# Designing a minibinder against a HEAT repeat protein: a design review

The target is a HEAT repeat domain-containing protein from Actinomycetota.

Target sequence: MMLGLERRRLIRALVDGDEAERWAAAQALSGRSDRRTVRSVERILEDGGEDAPRAAAAYVLGFSGEIDAAALLARTLADREESVVVRAYAAEALGHLLQYETVLAEVRAAIRGGLRDPAAEVRFWSAFAAGVLGLQETHPHLVHLADTDGNEIAGWWTVAEEAEWALRVLNGEEDPPLPQRA

Starting minibinder, the first baseline: MREEILEELLEEVEDSEENKEIVREIYEEAKEEADDDKEFKLQFLGLAAQKFGDNKQLFMKAIKIIIKFK

Backbone model:
């Protein structure tokens, strides 16, 4: 009963909370989700509500350990009608979720498309995912981004810099340096 | 290998006793919750997201340390 009440409280905050409440709920749900909770979070992403709850749902799925969520995240990333913020979180979530898994063709295709997304934030997080997931087929486009894409992502670095990091990972470097911003 | 992840992340926060305590807490909880190294890494990442999610530089460093130990 207490776990069920806490779960419902967190899901409600994810959907109906203000930005701080939603972020706190997403953080509290990360790494500790059971199957019932994961399904509730998947429905938030699937059911076409506001962008902020849906972006937070994608974030939570990335840390759920539920690899079956990868197909939903891939479709979200690939959906041209989906908002930038939700597509970007879907790309990031795939990188977290699938680090130790076989990456299926649908997911590989979604990430490749995300590298060509008109939104810099989606390109940035797709480059992250391509690197951490070892998607060797993305190497040529990552070279292109590293050479050309100077768009800076707020709080991070440029798409080019993330693409360069991803290339170093794909090339077998164990500890590529991060860009310095402090 | 789990201890190597811990040691490297502690080096990244070596100038903050508060952050070192948080890193150790994350490590111990992930170790307690996990049956194998794959689960440990997922638990560690989820807890890092929970505790450091608004410190993007530190969180990204944690991710990149963990992927070193495939």
């Amino acid at each position: 009963m207490m776990l069920g009440l806490e779960r419902r409280r967190l899901i409600r905050a994810l959907v109906d909370g203000d930005e701080a409440e939603r972020w706190a709920a997403a953080q509290a749900l990360s790494g500790r989700s059971d199957r019932r909770t994961v399904r509730s979070v998947e429905r938030i992403l699937e059911d076409g509500g506001e962008d902020a709850p849906r972006a937070a749902a994608a974030y939570v799925l990335g840390f759920s350990g539920e690899i079956d969520a990868a197909a939903l995240l891939a479709r979200t990333l690939a959906d041209r009608e989906e908002s930038v913020v939700v597509r970007a979180y879907a790309a990031e979530a795939l990188g977290h979720l699938l680090q130790y898994e076989t990456v299926l063709a649908e997911v590989r295709a979604a990430i490749r498309g995300g590298l060509r997304d008109p939104a810099a934030e989606v390109r940035f997080w797709s480059a992250f995912a391509a690197g951490v997931l070892g998607l060797q087929e993305t190497h040529p486009h990552l070279v292109h981004l590293a050479d050309t894409d100077g768009n800076e992502i707020a709080g991070w670095w440029t798409v080019a810099e993330e693409a360069e990091w991803a290339l170093r990972v794909l090339n077998g470097e164990e500890d590529p340096p991060l860009p310095q911003r402090a | 290998m789990r201890e190597e992840i811990l040691e490297e992340l502690l080096e990244e926060v070596e100038d903050s006793e508060e952050n070192k305590e948080i890193v150790r807490e994350i490590y111990e909880e992930a170790k307690e919750e996990a049956d194998d190294d794959k689960e440990f890494k997922l638990q560690f990442l989820g807890l890092a997201a929970q505790k450091f999610g608004d410190n993007k530089q530190l969180f990204m460093k944690a991710i990149k340390i963990i992927i070193k130990f495939k």

Every structure, contact and binding effect described here was computed from models, not measured in a laboratory.

## 1. Lys56Val and Met60Val

This candidate carried two mutations in the binder's helix 4, Lys56Val and Met60Val. It was less likely to bind than the baseline, by the model, so the baseline stayed as it was. In the baseline, Lys56 lay against the target's Trp156, while Met60 reached a broad greasy patch made of Trp125, Phe128, Trp156, Trp157 and Leu178. The candidate could not be placed reliably on the target, so there are no new contacts to compare. Valine is shorter than either original side chain and probably fills less of this tryptophan-rich surface, though the two changes cannot be separated.

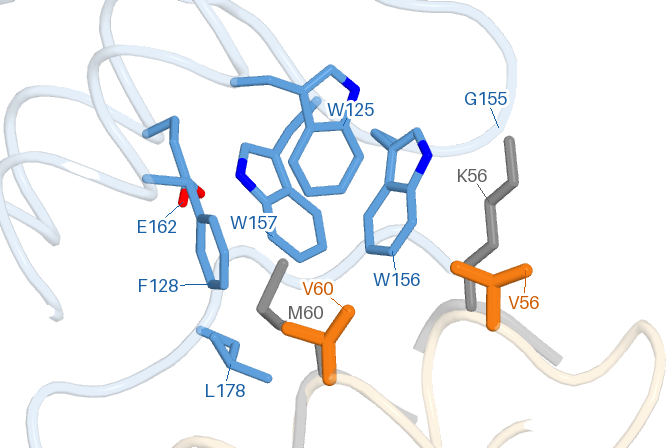
Met60Val and Lys56Val, with the variant laid onto the earlier design's pose: old side chains in gray, new ones in orange, and target residues including Trp125, Phe128, Trp156 and Trp157 in blue. In every panel, a dashed line is a polar contact in that particular model; the discussion ignores those that don't recur across predictions.

## 2. Leu42Lys

A single mutation, Leu42Lys, was made in the binder's helix 3. Predicted binding was about level with the baseline, which was kept. Leu42 had only a marginal contact with the target's Gly65, and Lys42 had the same. Swapping a greasy side chain for a charged one probably cost little because the position was hardly engaged in either form.

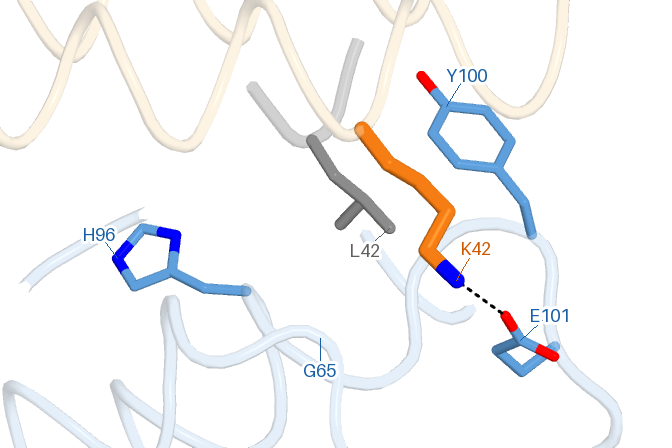
Leu42Lys, shown with target residues Gly65, His96, Tyr100 and Glu101.

## 3. Gly53Tyr and Ile66Leu

Here Gly53Tyr changed the loop between helices 3 and 4, and Ile66Leu changed helix 4. The pair outperformed the baseline in silico, and both mutations were carried forward. Gly53, which has no side chain, had made only slight contact with the target's Gln27 and Tyr59; Tyr53 settled against Tyr59. Residue 66 stayed at the edge of Tyr100 in both versions, and the binder's Leu45 gained a contact with His96. The new aromatic surface at position 53 is a plausible contributor, but the mutations were not tested apart.

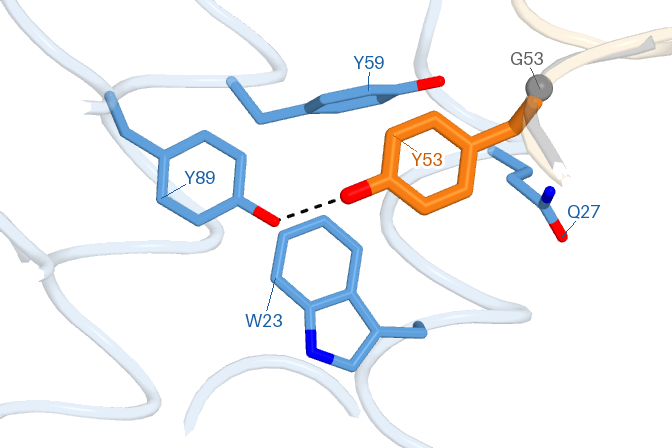
Gly53Tyr, shown with target residues Trp23, Gln27, Tyr59 and Tyr89.

## 4. Ala49Gly and Lys68Glu

Ala49Gly in helix 3 was combined with Lys68Glu in helix 4. Together they were predicted to diminish binding by a large margin, and the baseline did not change. Ala49 had touched the target's Phe63, and Lys68 had rested on Glu174. The model gave no dependable placement for the candidate, so what replaced those contacts is unknown. One likely problem is charge: Glu68 would put a negative side chain where the target is already acidic.

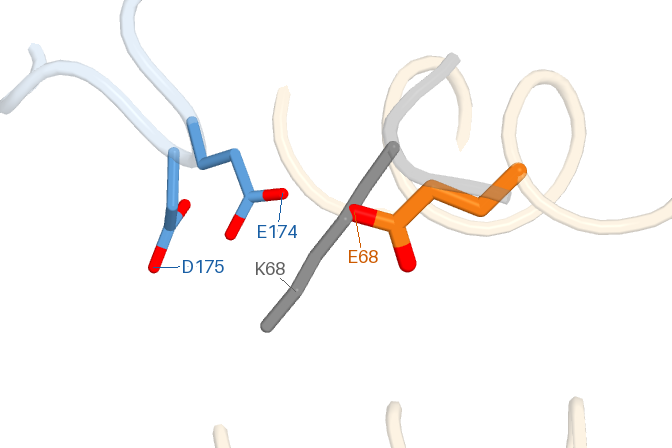
Lys68Glu, shown with target residues Glu174 and Asp175.

## 5. Leu42Lys, Gly46Val and Lys61Gln

Leu42Lys returned, this time with Gly46Val, also in helix 3, and Lys61Gln in helix 4. The trio was more likely to bind than the baseline, by the model, and became the new baseline. Residue 42 now touched the target's Tyr100 as either leucine or lysine, but Lys42 added a salt bridge with Glu101. Val46 lay against Phe63, which Gly46 had only grazed, and Gln61 kept the contact with Leu178. Elsewhere the exchange was mixed: Lys38 gained Tyr100 and Ile67 gained Val169, while Leu45 lost Phe63, Ile63 lost His96, and Lys70 lost a hydrogen bond to the backbone of Gln99. The opposite charges of Lys42 and Glu101 may have helped, though the group's gain cannot be assigned to one member.

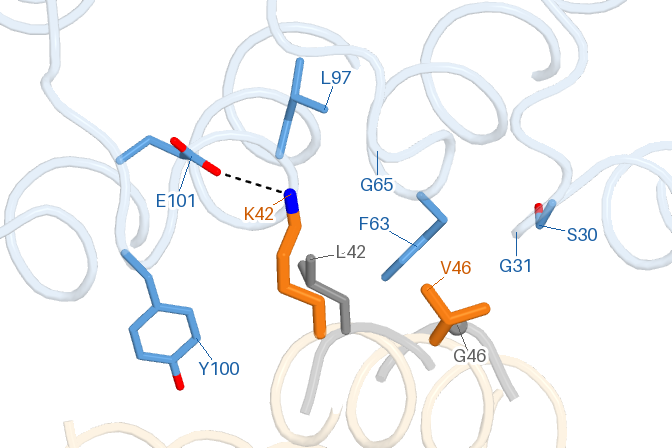
Leu42Lys and Gly46Val, shown with target residues including Gly31, Phe63, Tyr100 and Glu101.

## 6. Glu14Lys, Gln57Ile, Ile63Val and Ile67Val

Four mutations came together: Glu14Lys in a loop, and Gln57Ile, Ile63Val and Ile67Val along helix 4. They were predicted to boost binding strongly, and all four were carried forward. Residue 14 had no steady contact with the target before or after. Gln57 had only brushed Leu178, whereas Ile57 met Trp156, Trp157 and Arg181. Val63 kept Phe128 and added His96; Val67 held the same ground as Ile67, against Val132, Trp165 and Val169. Some contacts were given up, including those of Met60 with Trp165 and Leu178. Replacing a polar side chain with a greasy one beside two tryptophans probably suits position 57, but no variant isolated it.

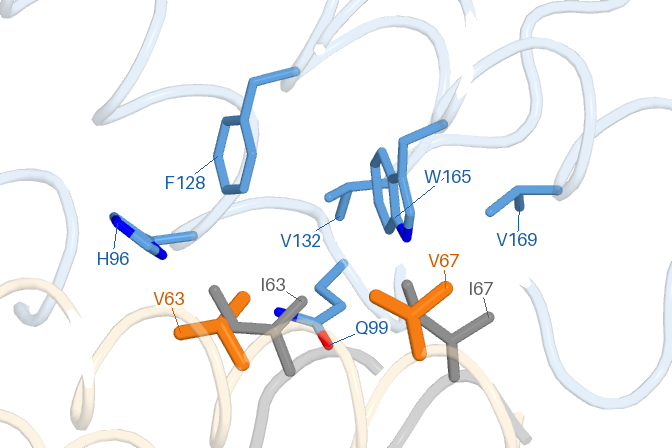
Ile67Val and Ile63Val, shown with target residues including His96, Phe128, Val132 and Val169.

## 7. Glu12Arg, Phe59Gln, Gln61Ser and Lys70Gln

This candidate combined Glu12Arg in helix 1, Phe59Gln and Gln61Ser in helix 4, and Lys70Gln in the loop at the binder's end. It underperformed the baseline in silico by a wide margin and was set aside. Phe59 had sat against the target's Phe63 and His96; Gln59 kept only a faint contact with Tyr59. Ser61 likewise retained little of Gln61's contact with Leu178. Arg12 stayed peripheral, and Gln70 kept the hydrogen bond to the backbone of Val132 while gaining Tyr100. Loss of the aromatic side chain at position 59 is a likely part of the decline, with the other changes mixed in.

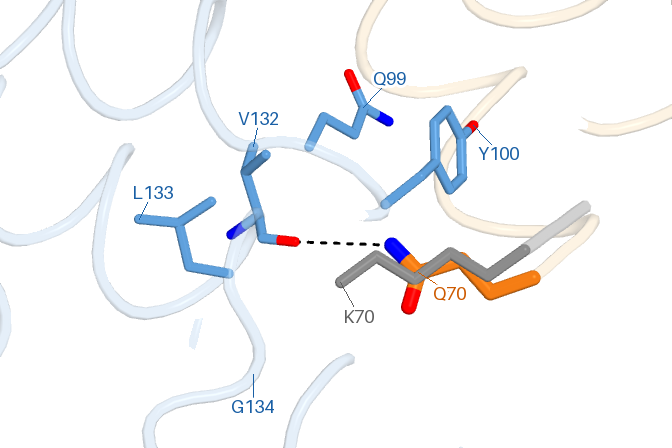
Lys70Gln, shown with target residues Gln99, Tyr100, Val132, Leu133 and Gly134.

## 8. Lys64Asn

Lys64Asn, in helix 4, was tested alone. The candidate was less likely to bind, by the model, and the baseline was retained. Lys64 had formed a salt bridge with the target's Glu162 and lain against Trp165 and Leu178. Asn64 still touched Leu178 and made hydrogen bonds to Trp165 and to the backbone of Pro176, but the salt bridge was gone. Nearby, Val63 lost His96 and Val67 lost Val132. The new hydrogen bonds apparently did not make up for a shorter, uncharged side chain.

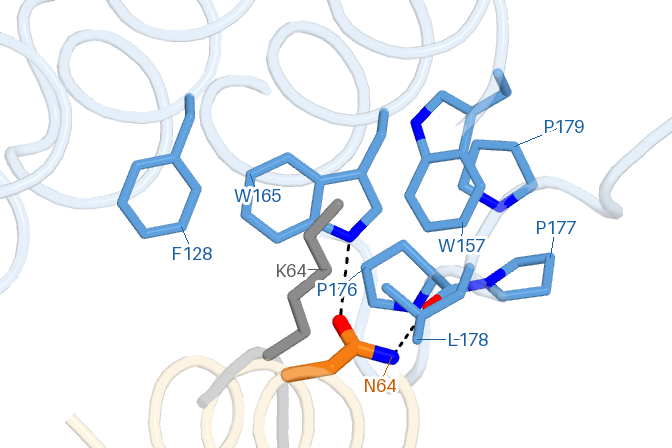
Lys64Asn, shown with target residues including Phe128, Trp165, Pro176 and Leu178.

## 9. Lys41Asn, Leu45His, Lys64Arg and Lys68Ala

Lys41Asn and Leu45His altered helix 3, while Lys64Arg and Lys68Ala altered helix 4. The combination was predicted to diminish binding severely, leaving the baseline in place. Many contacts nevertheless survived. Asn41 still met the target's Tyr100, His45 kept Phe63 and His96 and added a hydrogen bond to His96, and Arg64 preserved the salt bridge with Glu162 while reaching Trp157. Ala68 stayed near Asp175 but lost the salt bridge that Lys68 had made, and Lys38 and Lys42 each lost theirs with Glu101. Fewer paired charges may account for part of the drop, although the contacts do not show which mutation mattered most.

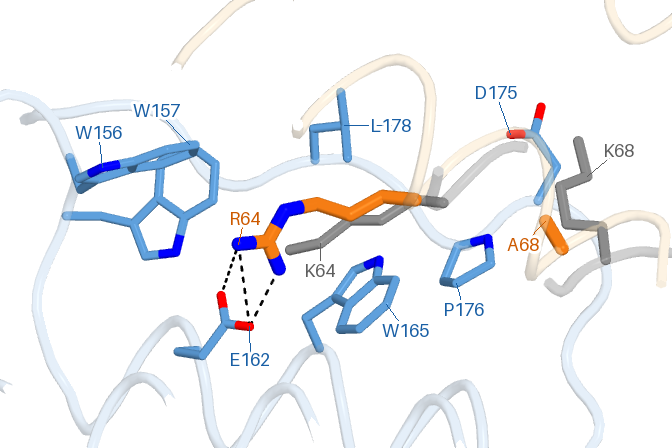
Lys64Arg and Lys68Ala, shown with target residues including Glu162, Trp165, Asp175 and Leu178.

## 10. Lys56Ile and Leu66Phe

Both mutations, Lys56Ile and Leu66Phe, lay in helix 4. In silico the candidate fell far short of the baseline, which carried on unchanged. Lys56 had been in contact with the target's Gly155 and Trp156, and Leu66 had sat at the margin of Gln99 and Tyr100. No trustworthy complex was modeled for the candidate, so the contacts cannot say which mutation did the harm, or how.

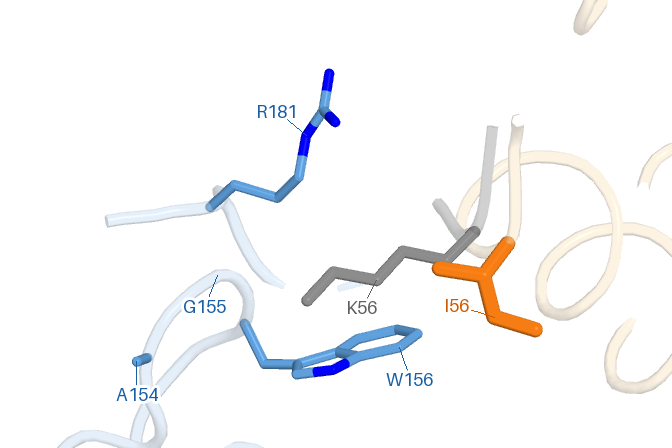
Lys56Ile, shown with target residues Ala154, Gly155, Trp156 and Arg181.

## 11. Lys42Ser, Leu45Ile, Phe59Leu and Met60Ser

Helix 3 received Lys42Ser and Leu45Ile; helix 4 received Phe59Leu and Met60Ser. This candidate was less likely to bind than the baseline, by the model, and was not adopted. Ser42 lost the salt bridge with the target's Glu101 and most of the contact with Tyr100. Ile45 kept Phe63 but not His96, and Leu59 only skimmed Tyr59 and Phe63. Ser60 held on to Trp156 but lost Trp125 and Phe128. New contacts elsewhere, including a salt bridge between Lys56 and Glu92, did not offset this. A small polar serine is probably a poor match for the greasy surface around position 60, but the four effects remain entangled.

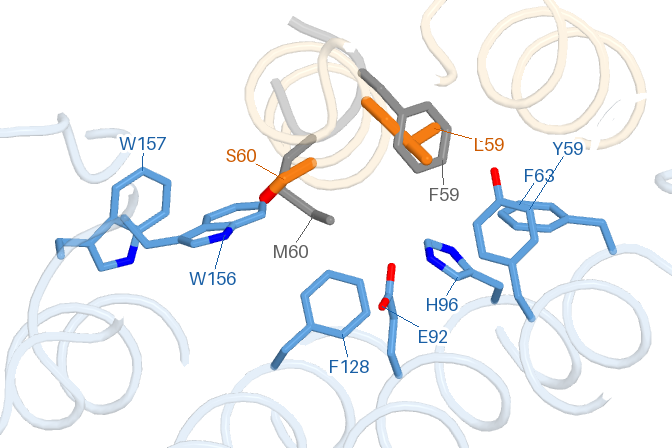
Met60Ser and Phe59Leu, shown with target residues including Phe63, His96, Phe128 and Trp156.

## 12. Glu12His, Lys56Leu, Val67Tyr and Lys68Glu

Glu12His in helix 1 joined Lys56Leu, Val67Tyr and Lys68Glu in helix 4. Predicted binding dropped far below the baseline's, and none of the four was kept. Before the change, Val67 lay among the target's Val132, Trp165 and Val169, and Lys68 paired with Asp175. The candidate had no reliable modeled pose. Glu68 would bring like charge toward Asp175, a probable handicap, while the bulkier Tyr67 and the other mutations remain possible contributors.

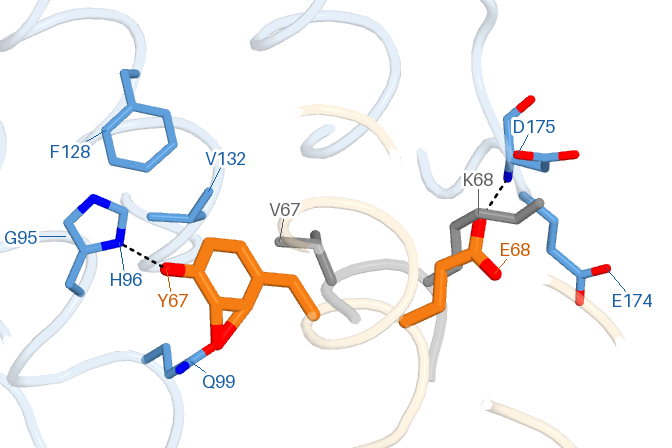
Val67Tyr and Lys68Glu, shown with target residues including His96, Val132, Glu174 and Asp175.

## 13. Gln61Lys and Val63Ile

Gln61Lys and Val63Ile returned two helix 4 positions to side chains they had held earlier. The candidate was far less likely to bind than the baseline, by the model, so glutamine and valine stayed. Yet Lys61 still touched the target's Leu178, Val63's contacts with His96 and Phe128 were kept by Ile63, and Met60 even gained Trp157. The contacts do not explain the size of this loss.

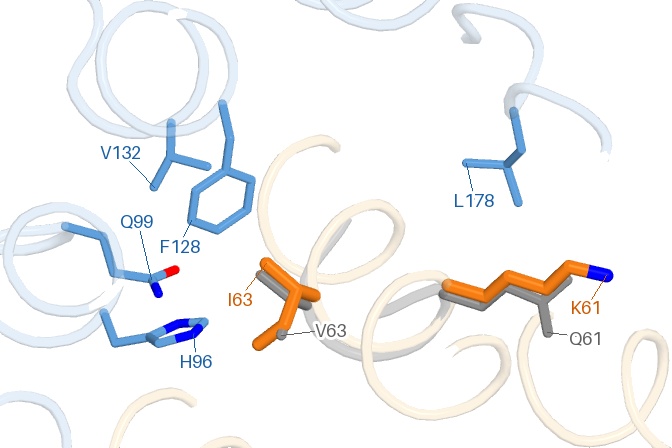
Val63Ile and Gln61Lys, shown with target residues His96, Gln99, Phe128, Val132 and Leu178.

## 14. Met60Ile

Met60Ile, in the middle of helix 4, was made on its own. It was predicted to boost binding, and Ile60 entered the baseline. Both side chains touched the target's Trp125, Phe128 and Trp156. Around them, Lys56 gained Trp125 and a salt bridge with Glu92, and Gln61 gained a hydrogen bond to the backbone of Pro179; in return, Lys38 lost its salt bridge with Glu101 and Leu45 lost Phe63. Isoleucine clearly preserves the greasy character needed here, but the contacts do not settle why it scored above methionine.

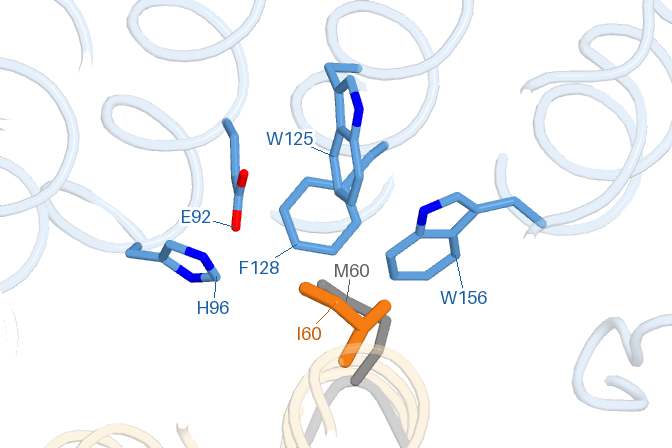
Met60Ile, shown with target residues Glu92, His96, Trp125, Phe128 and Trp156.

## 15. Lys56Pro

Lys56Pro was a single mutation near the start of helix 4. The model saw no real difference in binding, and the baseline kept its lysine. Lys56 had made a salt bridge with the target's Glu92 and touched Trp125 and Trp156; Pro56 kept only Trp156. That salt bridge therefore appears to add little to predicted binding, perhaps because contact with Trp156 is enough at this position.

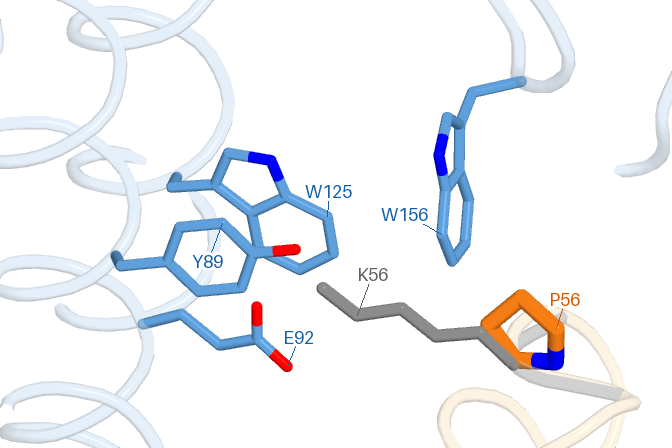
Lys56Pro, shown with target residues Tyr89, Glu92, Trp125 and Trp156.

## 16. Glu28Lys, Asn55Glu and Ile60Met

Glu28Lys in helix 2 and Asn55Glu in a loop accompanied Ile60Met, which restored the earlier methionine in helix 4. As a group they underperformed the baseline in silico, and Ile60 was retained. Residues 28 and 55 had no steady contact with the target in either version. Met60 touched the same Trp125, Phe128 and Trp156 as Ile60, while Lys56 lost its salt bridge with Glu92 and Lys38 regained one with Glu101. The result agrees with the separate comparison of isoleucine and methionine at position 60, though the other two mutations may also have contributed.

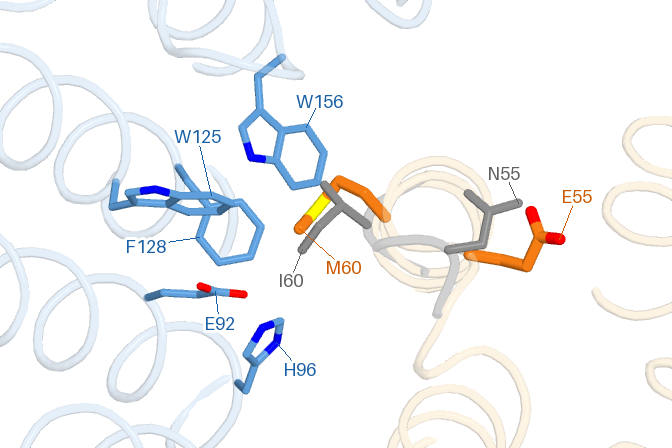
Ile60Met and Asn55Glu, shown with target residues Glu92, His96, Trp125, Phe128 and Trp156.

## 17. Glu8Asp

Glu8Asp, in helix 1, was tested alone. Its predicted binding matched the baseline's, and Glu8 remained. Glu8 had lain close to the target's Asp175, a residue of like charge; the shorter Asp8 made no steady contact. Easing that proximity brought no visible benefit, perhaps because the position sits at the edge of the interface.

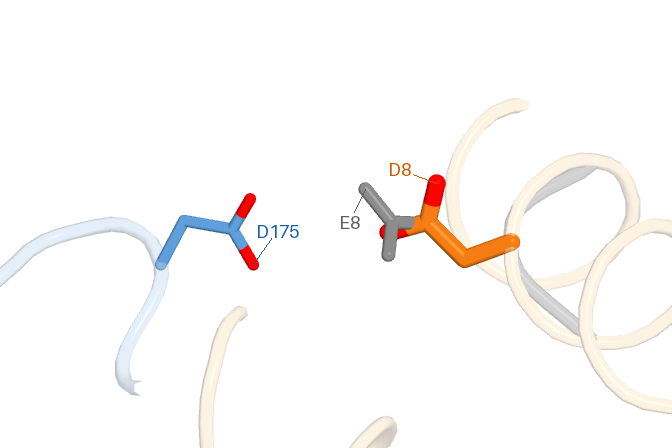
Glu8Asp, shown with target residue Asp175.

## The resulting design

The best design overall was the baseline established by Met60Ile, with the earlier accepted mutations included. By the model, it is far more likely to bind than the starting minibinder.

Final sequence: MREEILEELLEEVKDSEENKEIVREIYEEAKEEADDDKEFKKQFLVLAAQKFYDNKILFIQAVKILVKFK

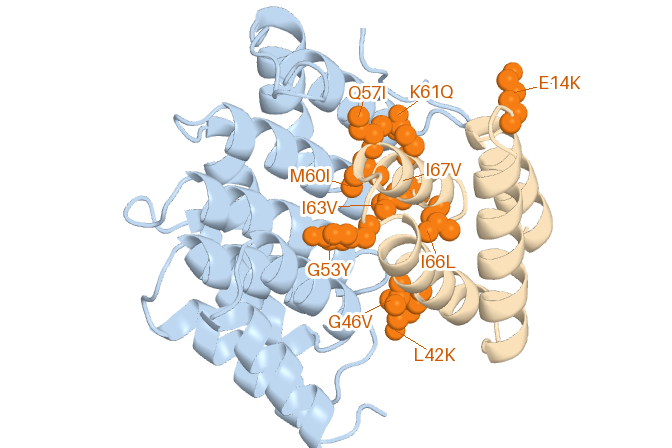
The whole final complex, with the target in pale blue, the binder in pale orange, and side chains that differ from the start as orange spheres.

## What this target wants from a binder

The predictions favor a greasy helix 4 laid against the target's aromatic surface. Position 60 gives the clearest lesson: isoleucine beat methionine when tested alone, while valine and serine appeared only in losing groups. Phe59 is best kept aromatic, since glutamine and leucine both weakened its contacts in candidates that lost. Isoleucine at 57 and valine at 63 and 67 arrived in a strongly favored group, so their individual shares are unknown.

Around that core, the predictions favor positive charge opposite the target's acidic residues. Lys64 has the best support, because asparagine alone cost predicted binding. Lys68 faces Asp175, and glutamate there is best avoided, though it was only tried alongside other mutations. Lys42 can pair with Glu101, but its value depended on context. Lys56 is less critical: proline did equally well, whereas valine, isoleucine and leucine all came in losing combinations.

In helix 3 and the following loop, Val46 and Tyr53 offer useful surface where glycine offered almost none, again with shared credit. Gln61 is a sensible choice to retain, as serine and lysine appeared only in losing candidates. Contacts alone are an incomplete guide: some candidates kept most of theirs and still fell far behind.